# Side-chain replacements in a minibinder against a resolvase

The target was the resolvase of Ligilactobacillus equi, or possibly one domain of it.

Target sequence: MLKPKEVSQILDVSVKTLQRWDAKGILVAQRTGHNRRFYSQDQIDKFLQNNSERLEIVSLKGLTSRQQAIIKDLLTDFRKANQVTR

Starting binder sequence: MSAEEKIREIIEDALGALYNRDIEFYDDENYIYIEAGEDYEESDKEAARVVKKALEAAVEALKSGKADDEDLKKFLKSEFSGYIDKYRRAQ

Backbone model:
């Protein structure tokens, strides 16, 4: 059984994102008798098969905090562009 | 083709793909996520992919150090402001 940190390393995502995905039903964690999250390898394999086509991830690793802020600000522009009526 | 011209083309492709698509954008820590909805269509998936390409091009430009970060910010933002202003006025 895989712990959240192990899954975060396999998927190259944050543990915070795993918690959000669990809450949203995207990748639902199993629980121990002590209410700790764990995942099976089968869950991870199925997740990768089923969501690779509808999920895109961009890594900001290696950028300074200022550079990351520049990139994250562009999301506001993309959201506005998506709402434009032509 | 210059690096700036290439980035401009990629951003213009992303802007052309965005038209009320069923996609969500969010970020945490060192990541940006672009998710198509459960009932996504091919156009939603393509929009997510093209936006990813635009963001990756911007990330690579910043990492390269060839341009000043604030100059690059102004360049990137100018592509969006022109597009958004054009269609806001048409409404």

All structures and outcomes described here were predicted by computation, and none was checked by experiment.

## L18V/E70S

Replacing the binder's L18 and E70 left the modelled interface about as good as before. The smaller V18 kept leucine's loop contacts with target F78, A81 and N82 and added a backbone hydrogen bond to N82. In helix 3, S70 exchanged a salt bridge with target R66 for a hydrogen bond. The starting design remained the incumbent.

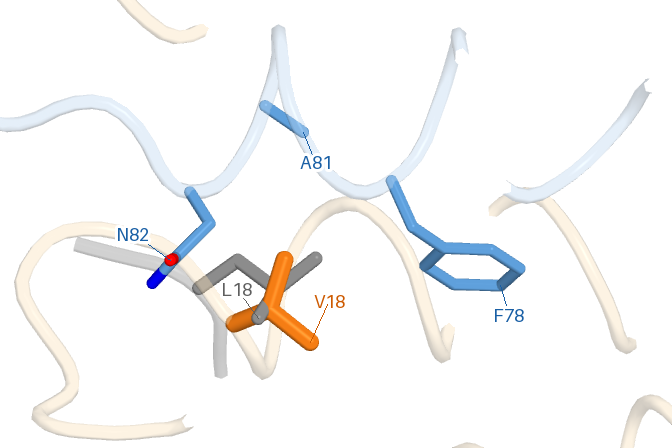
L18V is shown beside target F78, A81 and N82, with the old side chain gray, the new one orange and the target's residues blue. The close-ups each come from a single predicted structure, whose polar contacts are dashed; the description keeps to bonds found in a majority of the models.

## L18V/K52Y

Pairing L18V with K52Y also made no appreciable difference to predicted binding. V18 again bonded to target N82, although it no longer reached F78. In helix 2, Y52 gave up lysine's salt bridge to target E56 but lay across E56, I57 and V58, possibly a compensating trade. Neither replacement was kept.

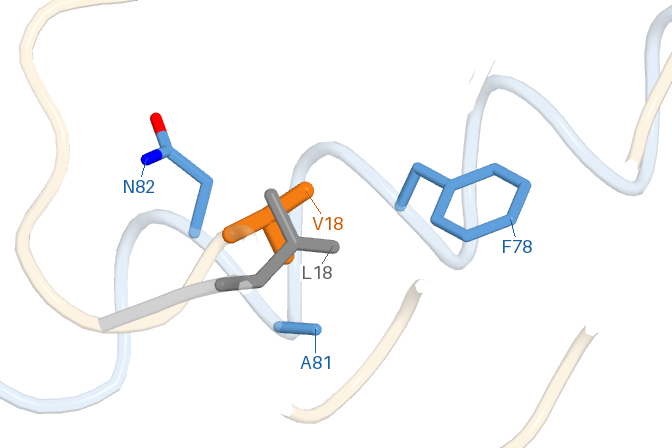
L18V is shown with target F78, A81 and N82.

## G16D/K63Q

The G16D/K63Q variant was level with the incumbent in the model and was set aside. D16, in helix 1, made no stable contact, whereas glycine's backbone had bonded to target R86. Q63, in helix 2, stayed against target L63 but lost G62 and a hydrogen bond to the K61 backbone, suggesting that these contacts contributed little.

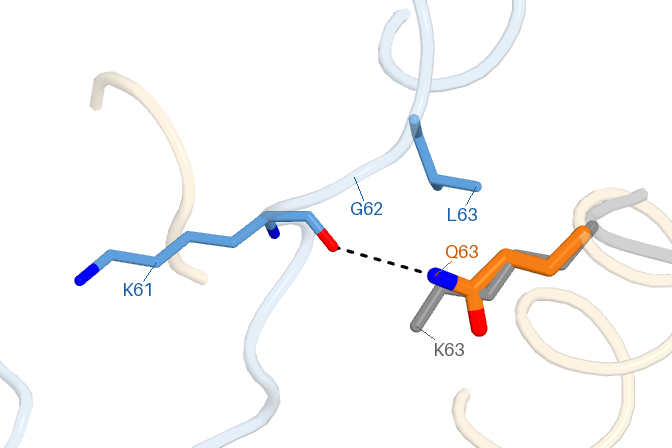
K63Q is shown with target K61, G62 and L63.

## L62F/F80Y

With L62F/F80Y, predicted binding was essentially unchanged, and the incumbent stood. F62, in helix 2, covered target Q67, I70 and I71 as leucine had, though without the backbone hydrogen bond to Q67. Y80, in helix 3, retained target L74, D77 and F78. Both sites apparently accommodated a larger side chain without benefiting.

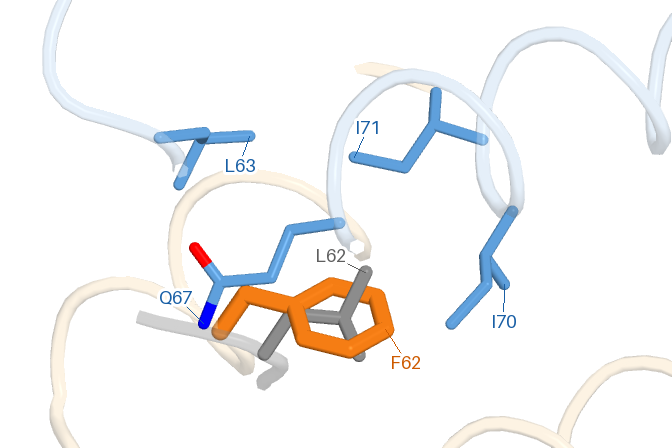
L62F is shown with target L63, Q67, I70 and I71.

## N30G/I32V

The modelled interface improved with N30G/I32V, which became the incumbent. In the loop preceding strand 2, G30 lost asparagine's contacts with target K61 and Q68 but preserved backbone pairing with L60. On the strand, V32 reproduced isoleucine's pairing with target V58 and packing against L60 and L75.

Nearby, binder Y31 and Y33 gained contacts with target I57 and L55, respectively. Glycine may have eased the turn and let the strand settle, but the effects of the two replacements could not be separated.

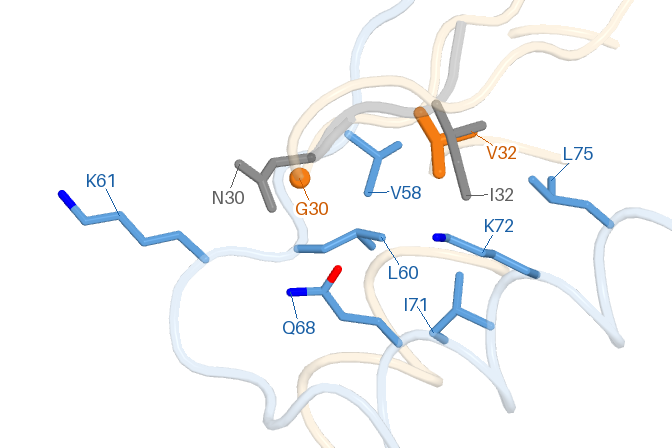
N30G and I32V are shown with target V58, L60, K61, Q68 and L75.

## K45E/E56I

K45E/E56I, both in binder helix 2, was predicted to bind more weakly and was discarded. K45 had formed a salt bridge with target E53, and glutamate put a like charge there instead. Binder I56 simply maintained the contact with target V58. Repulsion was therefore the likelier cause, although the binder's N20 loop also lost bonds to target N82.

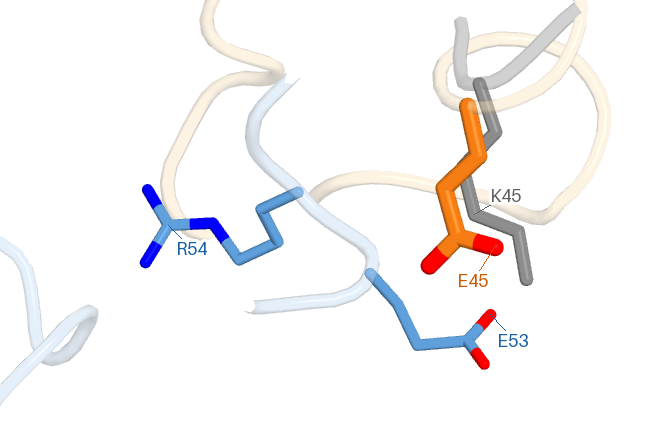
K45E is shown with target E53 and R54.

## Y19G/Y31K

Y19G/Y31K was predicted to bind more tightly, and both replacements were carried forward. On strand 2, tyrosine had hydrogen-bonded to target D12 and rested on D12, I57 and S59. K31 formed a salt bridge with D12, bonded to its backbone and still touched I57, so its charged tip and aliphatic stem both appeared useful.

In the loop after helix 1, G19 lost tyrosine's packing on target R86 but kept the backbone bond to N82, and binder R21 came to rest against N82. Either replacement could have contributed.

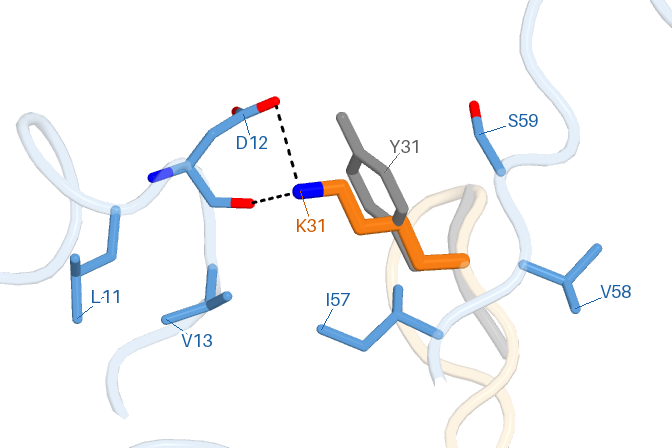
Y31K is shown with target D12, V13, I57 and S59.

## K45R/Q91M

The modelled interface neither improved nor deteriorated with K45R/Q91M, which was not adopted. R45 preserved the salt bridge to target E53 and added packing and a hydrogen bond to its backbone. The terminal M91, like the glutamine before it, only grazed the target. Either positive side chain seemed adequate at position 45.

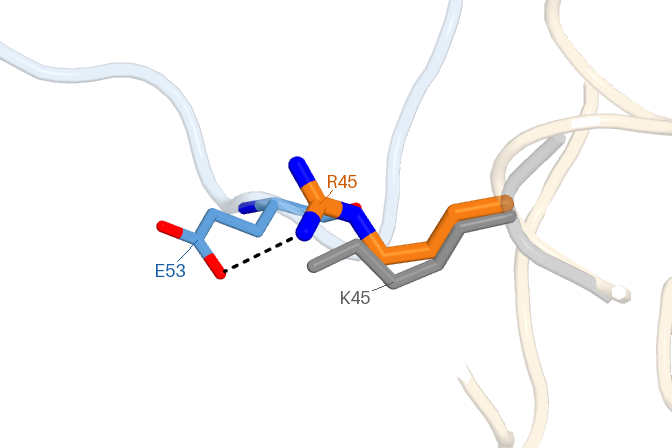
K45R is shown with target E53.

## G30L/A48Y

G30L/A48Y caused a large deterioration of the modelled interface and was rejected. L30 still paired with the backbone of target L60, and Y48, in helix 2, merely brushed target E53, R54 and E56. The contacts did not explain the decline. Leucine may have strained a turn suited to glycine, or tyrosine may have fitted poorly where alanine had been.

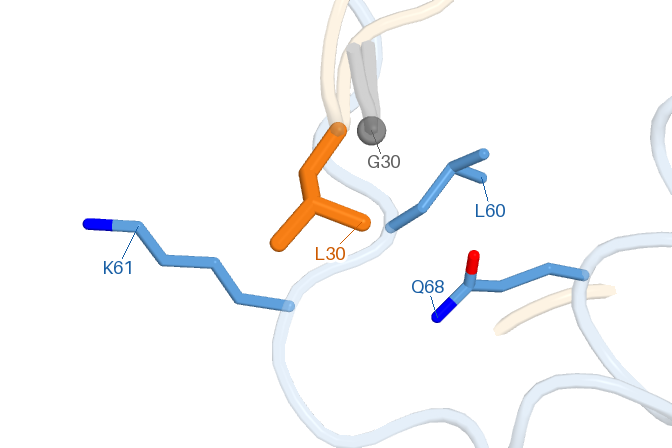
G30L is shown with target L60, K61 and Q68.

## D28Y/G30Y

Predicted binding was also much weaker for D28Y/G30Y, leaving the incumbent in place. On strand 1, D28 had hydrogen-bonded to target S14 and T17, whereas Y28 only leaned on S14. Y30 retained pairing with target L60 and reached Q68, while binder E35 lost its hydrogen bond to target W21. Both the lost polar contacts and bulk in the turn were plausible causes.

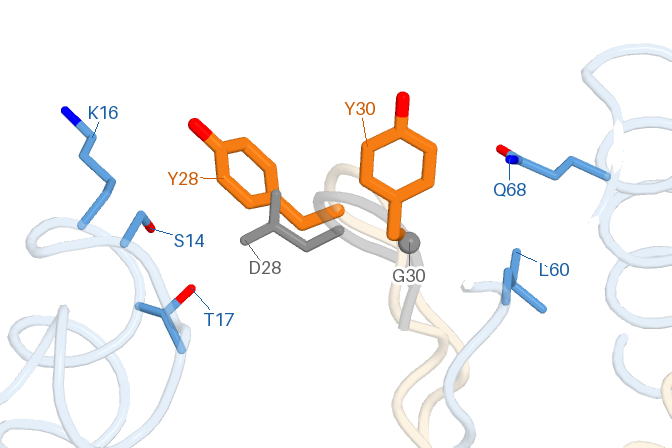
D28Y and G30Y are shown with target S14, T17, L60 and Q68.

## G19V/F80Y

The modelled interface deteriorated with G19V/F80Y, and the variant was dropped. V19 touched target T85 but lost the backbone bond to N82, as did neighbouring binder N20. Y80 kept target D77 and K80 and added A81. Because F80Y had appeared earlier in a neutral variant, suspicion fell on valine, whose branching near the backbone may restrict this loop more than glycine or tyrosine does.

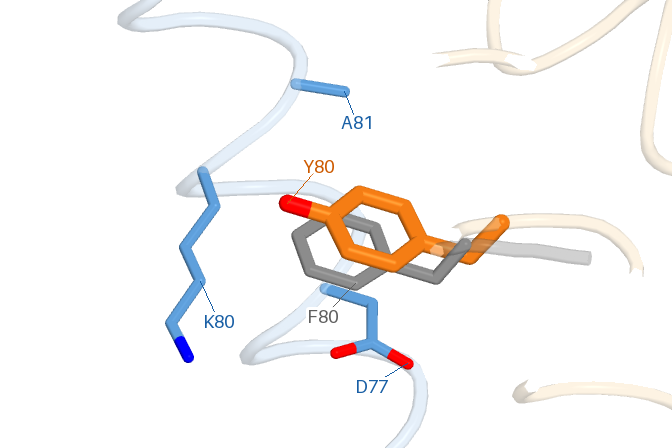
F80Y is shown with target D77, K80 and A81.

## E35F/L62E

E35F/L62E was predicted to bind far more weakly and was not retained. On strand 2, E35 had formed salt bridges with target R20 and K24 and a hydrogen bond with W21. Phenylalanine could supply none of these and only packed against target I26, R54 and L55.

E62 lost leucine's contacts with target L63 and I71 and brought charge to a largely nonpolar patch. Each replacement thus appeared mismatched to its surroundings, though their shares of the loss were unknown.

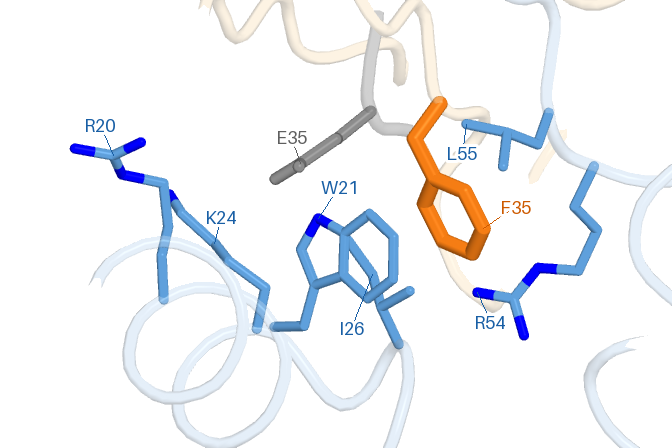
E35F is shown with target R20, W21, K24, I26, R54 and L55.

## E29H/K52N

Little changed in predicted binding with E29H/K52N, so the incumbent remained. H29 lay against target D12, V13 and S14, where the loop's glutamate had hardly made contact, but binder K31 lost its salt bridge to D12. N52 traded the salt bridge with target E56 for a hydrogen bond to the I57 backbone. Gains and losses may have cancelled.

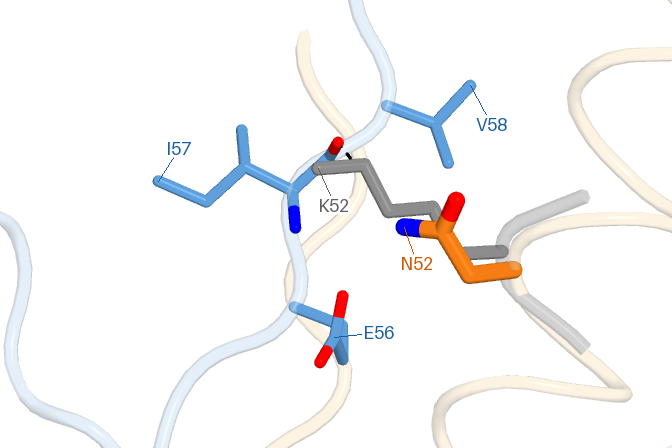
K52N is shown with target E56, I57 and V58.

## K63E/F80M

The K63E/F80M variant matched the incumbent in the model without displacing it. Despite its reversed charge, E63 stayed against target L63 and also touched G62. M80 contacted target L74, D77 and F78, where phenylalanine had most recently met D77 and K80. Position 63 evidently did not require a positive charge, nor position 80 a ring.

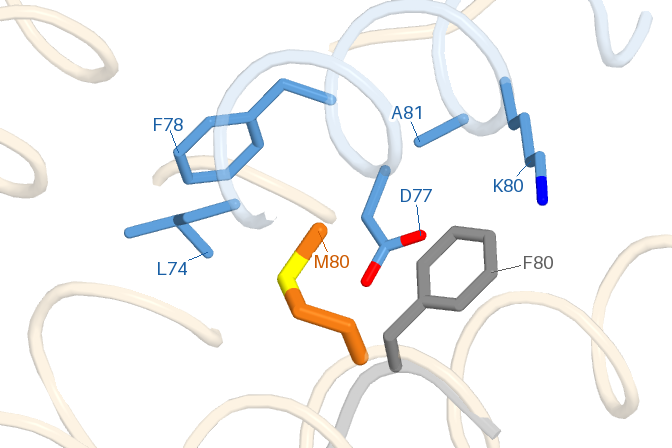
F80M is shown with target L74, D77, F78, K80 and A81.

## I23Y/K31L

With I23Y/K31L the modelled interface deteriorated sharply, and both replacements were abandoned. L31 packed against target V13, I57 and S59 but could not reproduce lysine's polar bonds to D12. On strand 1, Y23 gained a backbone bond to target N82, which isoleucine had scarcely touched, while binder G19 and N20 lost backbone bonds to that residue. Disruption at either site could have been responsible.

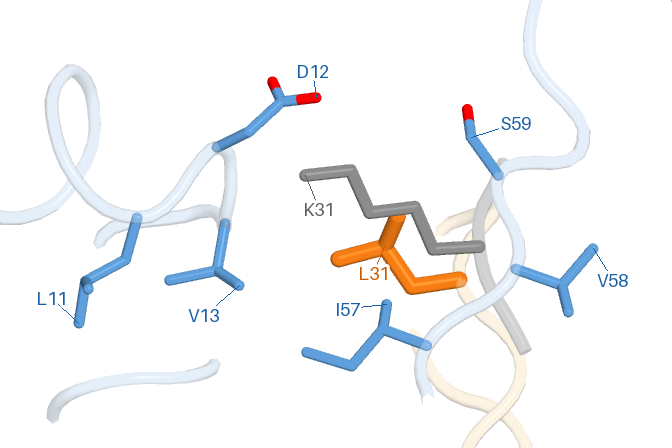
K31L is shown with target D12, V13, I57 and S59.

## L15F/K52L

Tighter binding was predicted for L15F/K52L, which became the incumbent. In helix 1, leucine had contacted only target F78, whereas the larger ring of F15 spanned L74, D77, F78 and A81. Binder N20 also gained backbone pairing with target V84.

L52 still touched target E56 but lost the salt bridge and the contact with V58. Since earlier variants replacing K52 had been neutral, fuller coverage of the target helix by F15 was the more probable source of the gain, although it was never examined alone.

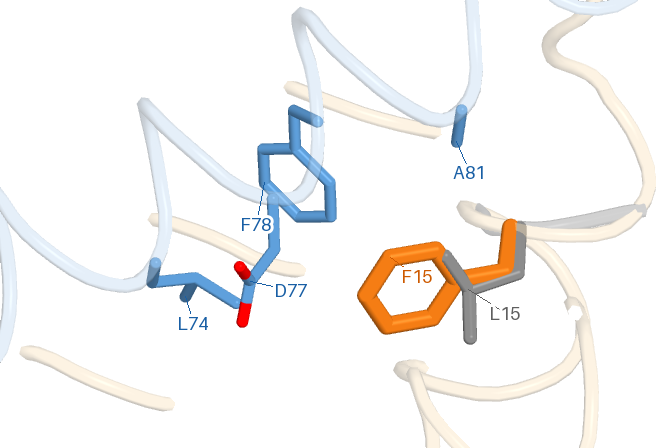
L15F is shown with target L74, D77, F78 and A81.

## G30V/Y83M

G30V/Y83M fared far worse in the prediction and was rejected. Previously, G30 had paired with target L60, and Y83, in helix 3, had rested on target A81. The variant could not be placed reliably on the target, so its contacts could not be interpreted. Strain from valine in the turn would fit the earlier results at position 30, but a contribution from M83 could not be excluded.

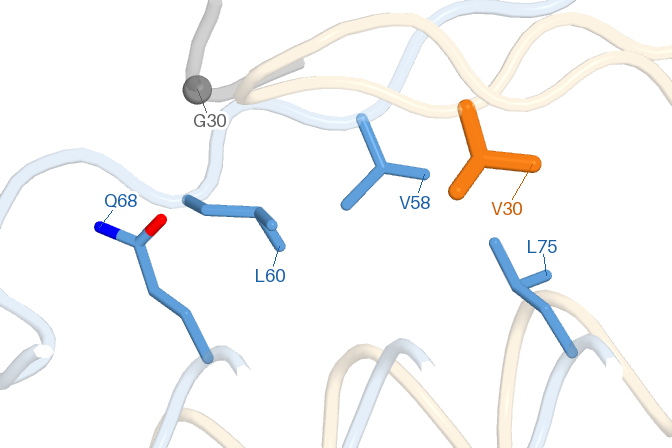
G30V is shown on the earlier design's pose, with target V58, L60, Q68 and L75.

## The final design

The best design overall carried L15F/Y19G/N30G/Y31K/I32V/K52L. Its modelled interface was predicted with confidence and was far better than that of the starting design.

Final binder sequence: MSAEEKIREIIEDAFGALGNRDIEFYDDEGKVYIEAGEDYEESDKEAARVVLKALEAAVEALKSGKADDEDLKKFLKSEFSGYIDKYRRAQ

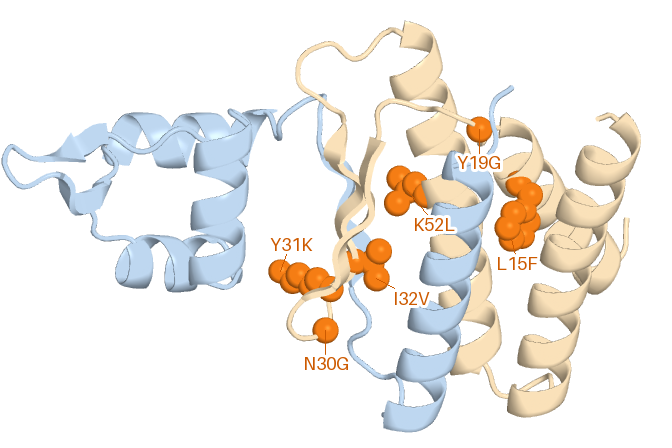
The final complex is shown with the target pale blue, the binder pale orange and side chains differing from the start as orange spheres.

## What the predictions favored

The modelled interface was built around backbone pairing of binder G30, V32, I34 and A36 with target L60, V58, E56 and R54. Beside this, nonpolar binder residues F25, V32, L55, V59 and L62 covered the target surface formed by L63, I70, I71, L75 and F78. The predictions favored an aromatic ring at binder position 15, against target L74 and F78, and leucine or phenylalanine at position 62.

Around this core, they favored complementary polar groups on the binder: lysine at 31 for target D12, glutamate at 35 for R20, W21 and K24, aspartate at 28 for S14 and T17, and lysine or arginine at 45 for E53. Glycine was favored at 30, where asparagine had also served, and at 19, in the loop that bonded to target N82. Binder positions 18, 52, 63 and 80 were comparatively tolerant.

The replacements to avoid, with the reservation that all were made in pairs, were leucine, tyrosine or valine at binder position 30, valine at 19, negative charge at 45 or 62, and hydrophobic side chains in place of the polar groups at 28, 31 and 35.